Side-chain replacements in a minibinder against a DUF3572 protein

The target is a DUF3572 domain-containing protein from a Hyphomicrobiales bacterium, and the site is a largely helical surface.

Target sequence: MKVVNRLKVPRTKSGLNFQEAETVGAAGFSFLASEPEYFSRFASITGIDLSDVAETAGTREFLGGVLEYLMNDESLLLSFCQNNNFQPASVRSAQLILSGNNSEH

Starting 69-residue minibinder: SRERERARERFARLSPRERAALLAIKIRLYDRLDERLRELEAAGEGESPQSRRIRAVLASLADNIDIPQ

The site's nonpolar residues include Ala26, Phe29, Ala33, Phe39, Leu50, Phe62 and Leu63, with polar Glu22, Ser30, Glu35 and Ser40 nearby. The binder lays its second helix along this surface, flanked by its first and third. All structures and binding outcomes here are computational predictions, and none has been measured experimentally. Each round makes replacements in the incumbent, the best binder so far, and is judged against it.

Round 1 combines Phe11→Met and Glu18→Leu, and the modelled interaction gets weaker. In the first helix, Met11 keeps contact with target Pro36 but loses Glu35. In the second, Leu18 trades a hydrogen bond to target Ser40 for contact with Phe39 and Leu50, while binder Ala21 loses touch with that leucine. Neither replacement can be blamed alone.

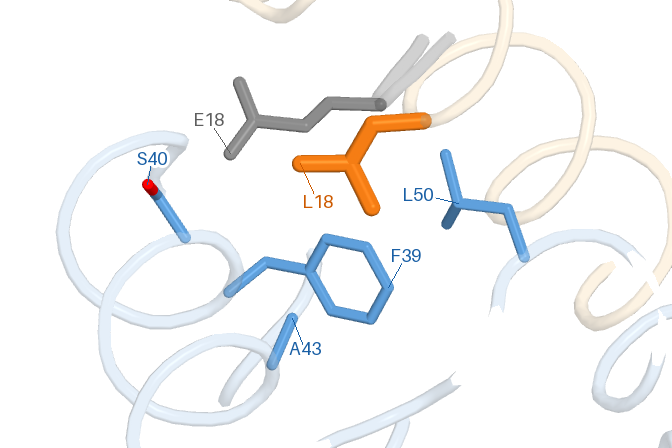
Glu18→Leu near target Phe39, Ser40, Ala43 and Leu50, with the old side chain gray, the new one orange and target residues blue. These views use one predicted model apiece and draw its polar contacts as dashes; the description keeps to bonds found in a majority of the models.

Round 2 pairs Leu29→Ile with Asn64→His, leaving the modelled interface about as good as before. Ile29, midway along the second helix, retains target Phe29 and Leu63 and adds Ala26, although binder Ala21 loses target Val53. In the third helix, Asn64 only grazes target Ala33 and Ser34, and histidine finds no lasting partner.

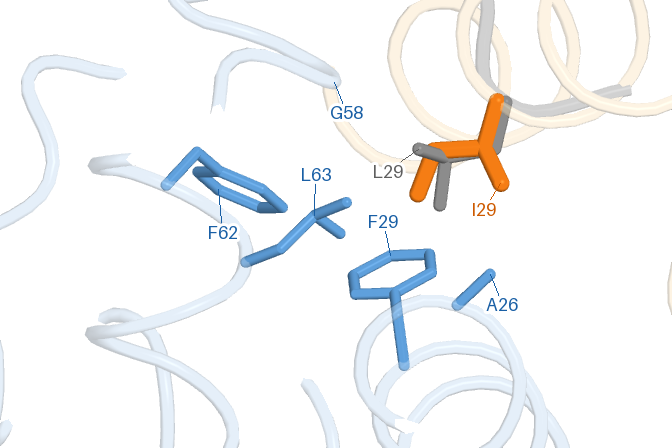
Leu29→Ile among target Ala26, Phe29, Phe62 and Leu63.

Round 3 tests Asn64→His alone, and the modelled interaction is essentially unchanged. Histidine brushes target Ser34, so one marginal contact appears to stand in for another.

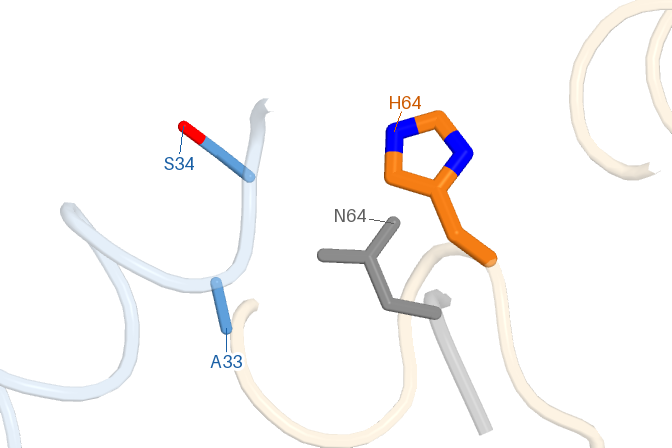
Asn64→His beside target Ala33 and Ser34.

In round 4, Glu18→Met with Arg28→Ala makes no clear difference to the modelled interface. Met18 gives up the hydrogen bond to target Ser40 but lies against Phe39, Ser40 and Ala43. Ala28 still touches target Ala57 but cannot bond to its backbone as arginine does, and binder Ala21 loses target Leu50. Gains and losses may cancel.

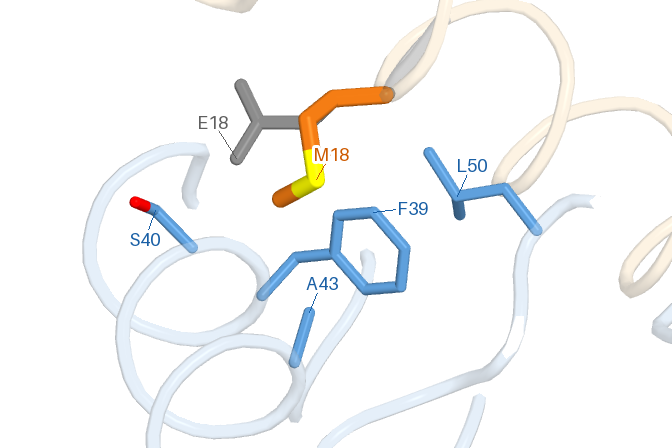
Glu18→Met near target Phe39, Ser40, Ala43 and Leu50.

Round 5 combines Glu18→Met with Lys26→Leu, and the modelled interface improves. Met18 rests against target Phe39, Ser40, Ala43 and Leu50. Two turns along the helix, Leu26 settles onto target Phe29 and Ala33, which lysine only skims. Both replacements put uncharged side chains on mostly nonpolar surface, a plausible source of the gain, though this round cannot divide the credit. In the third helix, Asn64 gains hydrogen bonds to target Ser30, and Ile54 takes over contact with target Thr23 from Gln50 and Arg53. This design becomes the incumbent.

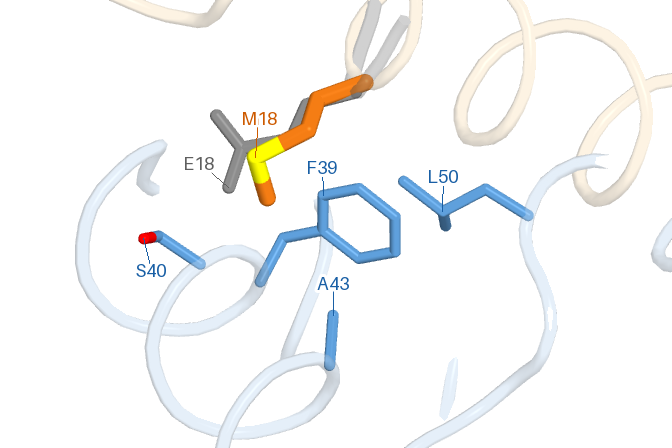
Glu18→Met with target Phe39, Ser40, Ala43 and Leu50.

With Arg10→Asp and Leu29→Pro in round 6, the modelled interface deteriorates sharply, and the binder can no longer be placed reliably. Arg10 in the incumbent forms a salt bridge with target Glu35, which aspartate would tend to repel. Leu29 covers target Ala26, Phe29 and Leu63, and proline there would probably distort the central helix. Either could account for the loss.

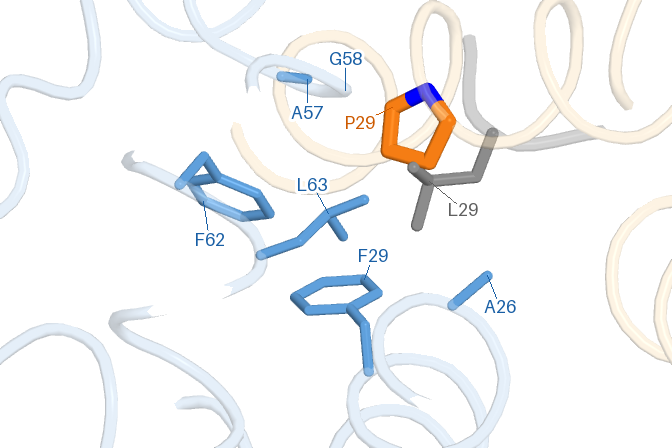
Leu29→Pro, laid onto the earlier design's pose, near target Ala26, Phe29, Phe62 and Leu63.

Round 7 introduces Arg36→Ile, and the modelled interaction holds steady. Late in the second helix, isoleucine keeps arginine's contact with target Gln19 and also touches Glu22, while binder Glu39 gains a hydrogen bond to that glutamine. A positive charge seems dispensable at this edge.

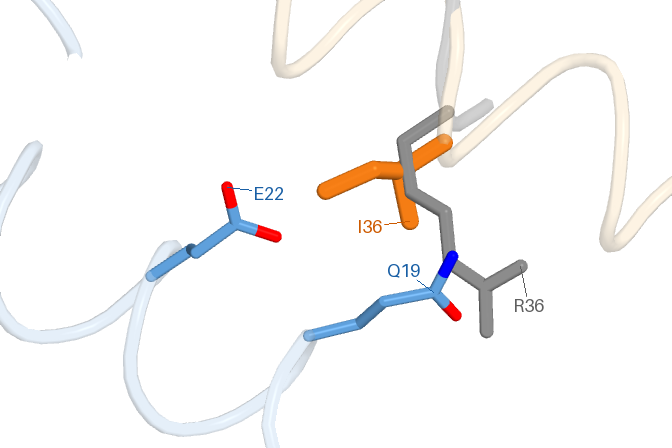
Arg36→Ile beside target Gln19 and Glu22.

Round 8 makes Leu29→Ile on its own, and the modelled interaction gets weaker. Both side chains touch target Ala26, Phe29 and Leu63, so their partners do not explain the decline. Elsewhere, binder Arg53 loses a hydrogen bond to the backbone of target Asn85 and Ile54 leaves target Thr23, while binder Gln50 regains that threonine and Arg10 reaches target Pro36. Isoleucine's branching near the backbone may alter the fit, but its neutral showing in round 2 suggests that any cost depends on the surrounding sequence.

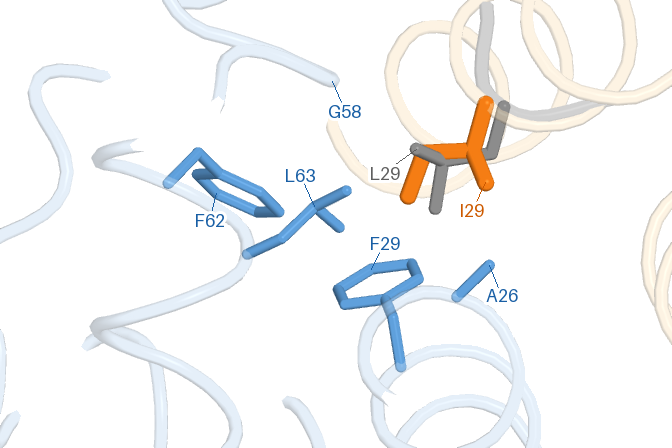
Leu29→Ile near target Ala26, Phe29, Gly58, Phe62 and Leu63.

In round 9, Pro68→Val makes the modelled interaction stronger. Neither residue, next to the binder's C terminus, stays in contact with the target. Binder Arg10 gains target Pro36 and Ile54 loses target Thr23, but both shifts also occur in round 8, so the contacts leave the gain unexplained. An indirect effect on the end of the third helix is possible. Val68 joins Met18 and Leu26 in the incumbent.

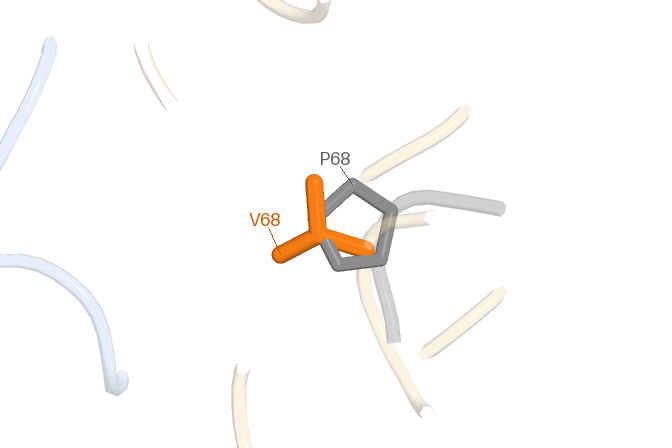
Pro68→Val, with no target residue close enough to be drawn.

Round 10 brings Phe11→Tyr and Leu22→Trp, and the modelled interface deteriorates greatly. Tyr11 keeps target Pro36 and hydrogen-bonds to the backbone of Ala33, but loses Ser34 and Glu35. Trp22 retains target Phe29 and Phe39 but loses Ala33. Binder Leu14, Met18 and Ala21 also part from target Pro36, Ala43 and Val53, respectively, although Arg32 gains contact with target Glu22. Tryptophan may be too bulky for this central position, but tyrosine could share the responsibility.

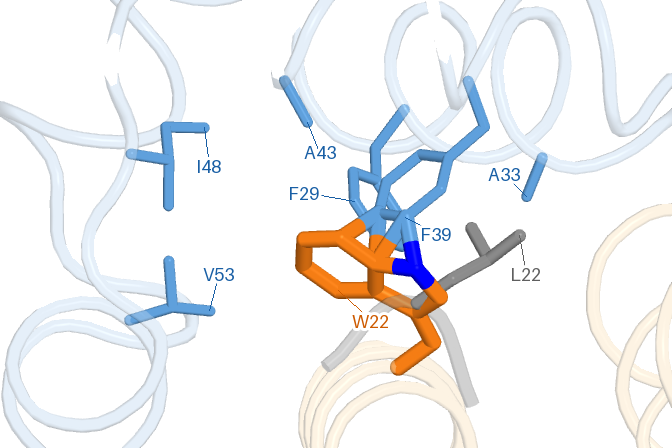
Leu22→Trp among target Phe29, Ala33, Phe39 and Val53.

Phe11→Val, in round 11, has no appreciable effect on the modelled interaction. The smaller side chain gives up target Ser34 and Glu35 but keeps Pro36, suggesting that an aromatic ring is not required here.

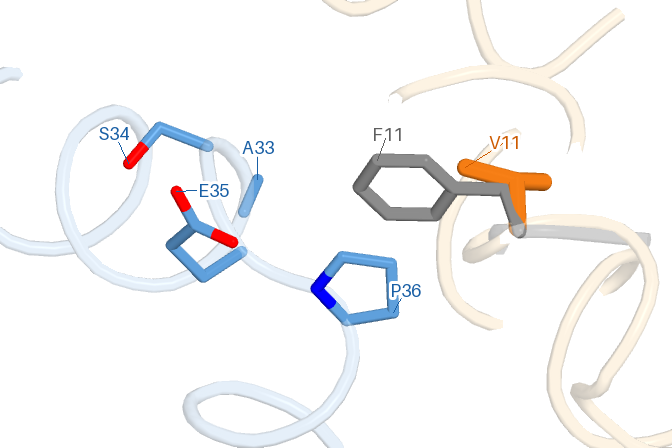
Phe11→Val near target Ser34, Glu35 and Pro36.

Round 12 tries Met18→Trp, and the modelled interface stays level. Tryptophan keeps methionine's contacts with target Phe39, Ala43 and Leu50 and adds Ser40. This patch apparently has room for a large ring without rewarding it.

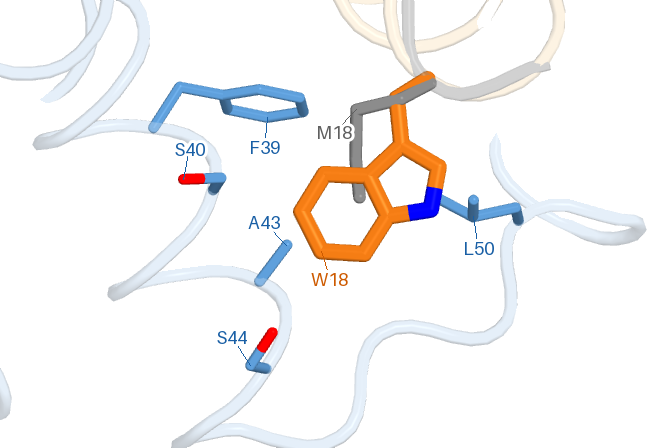
Met18→Trp against target Phe39, Ser40, Ala43 and Leu50.

After Met18→Leu in round 13, the modelled interaction remains about the same. Leucine holds target Phe39 and Leu50 and exchanges Ala43 for Ser40, while binder Arg10 gains a salt bridge with target Glu37. Since both Leu18 and a changed residue 11 are tolerated separately, the decline in round 1 may reflect Met11 specifically, the pairing or the earlier background.

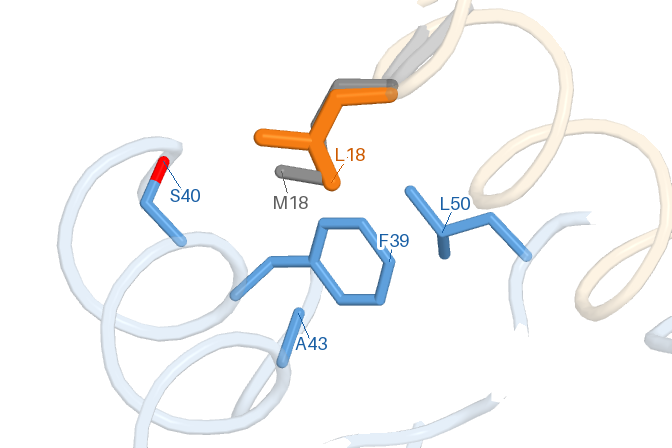
Met18→Leu against target Phe39, Ser40, Ala43 and Leu50.

Round 14 makes Leu26→Val, with little change in the modelled interface. Valine no longer reaches target Ala33 but stays against Phe29, and binder Asn64 adds contact with target Ser30. A smaller nonpolar group seems sufficient to cover the phenylalanine.

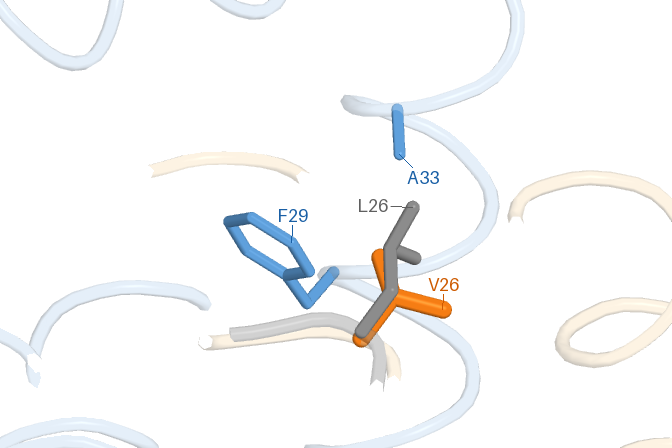
Leu26→Val beside target Phe29 and Ala33.

Arg53→Leu in round 15 leaves the modelled interaction comparable to the incumbent's. From the third helix, leucine still meets target Thr23 and Phe86 but cannot make arginine's hydrogen bond to the backbone of Asn84. That bond may contribute little, or nonpolar contact may compensate for it.

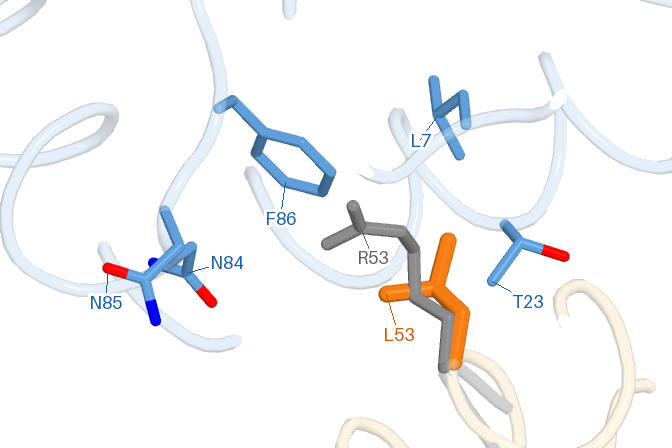
Arg53→Leu near target Thr23, Asn84 and Phe86.

Round 16 applies Leu26→Lys, restoring the starting residue, and the modelled interaction gets weaker. Lysine touches target Ala33 but loses Phe29, and binder Asn64 loses its own contact with that alanine. This isolates a benefit from Leu26. Together with the tolerance of valine, it suggests that nonpolar cover of target Phe29 matters more than reaching Ala33.

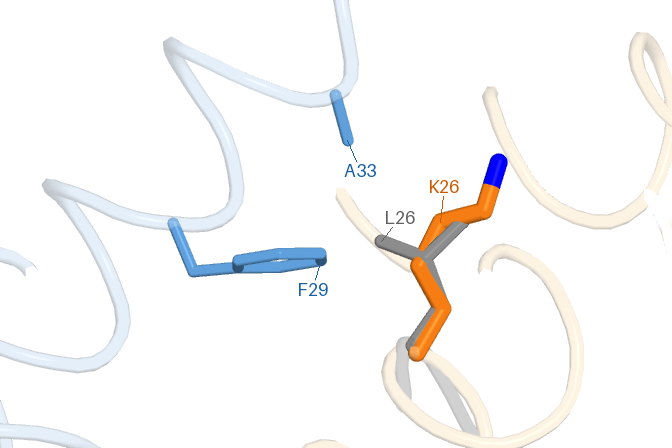
Leu26→Lys beside target Phe29 and Ala33.

The best design overall is the round 9 incumbent, carrying Glu18→Met, Lys26→Leu and Pro68→Val. Its modelled interaction is far stronger than the starting binder's, and its interface is predicted with confidence.

Final sequence: SRERERARERFARLSPRMRAALLAILIRLYDRLDERLRELEAAGEGESPQSRRIRAVLASLADNIDIVQ

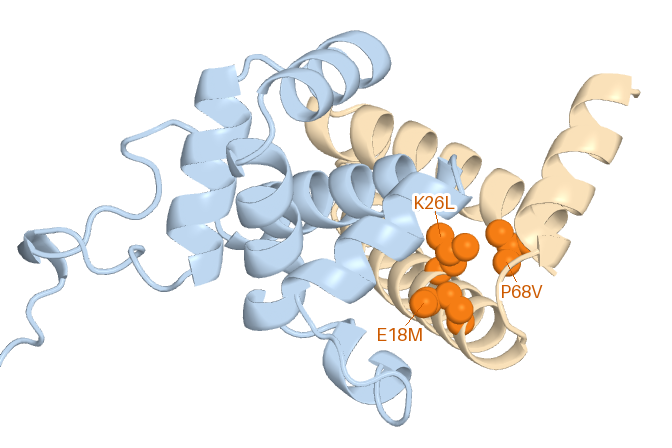
The final complex, with the target pale blue, the binder pale orange and side chains that differ from the start as orange spheres.

For this target, the predictions favor a continuous nonpolar face on the binder's second helix. Leu22, Ile25, Leu26 and Leu29 surround target Phe29 and extend to Phe39, Phe62 and Leu63, although Ile25 is never varied. Position 26 does best with leucine or valine, and leucine is the safest choice at 22 and 29. Position 18 accepts methionine, leucine or tryptophan against target Phe39 and Leu50, and position 11 accepts phenylalanine or valine against target Pro36. Valine is preferred to proline at 68, for unclear reasons.

Around this core, the favored model pairs binder Arg10 with target Glu35, Arg32 with target Glu22, and Ser60 and Asn64 with target Ser30, while the arginines at 36 and 53 can each give way to an aliphatic residue. The predictions argue against lysine at 26 and, in the improved background, isoleucine at 29. They also argue against Met11 with Leu18 in the starting binder, and most strongly against Asp10 with Pro29 and Tyr11 with Trp22, though the members of these pairs cannot be blamed individually.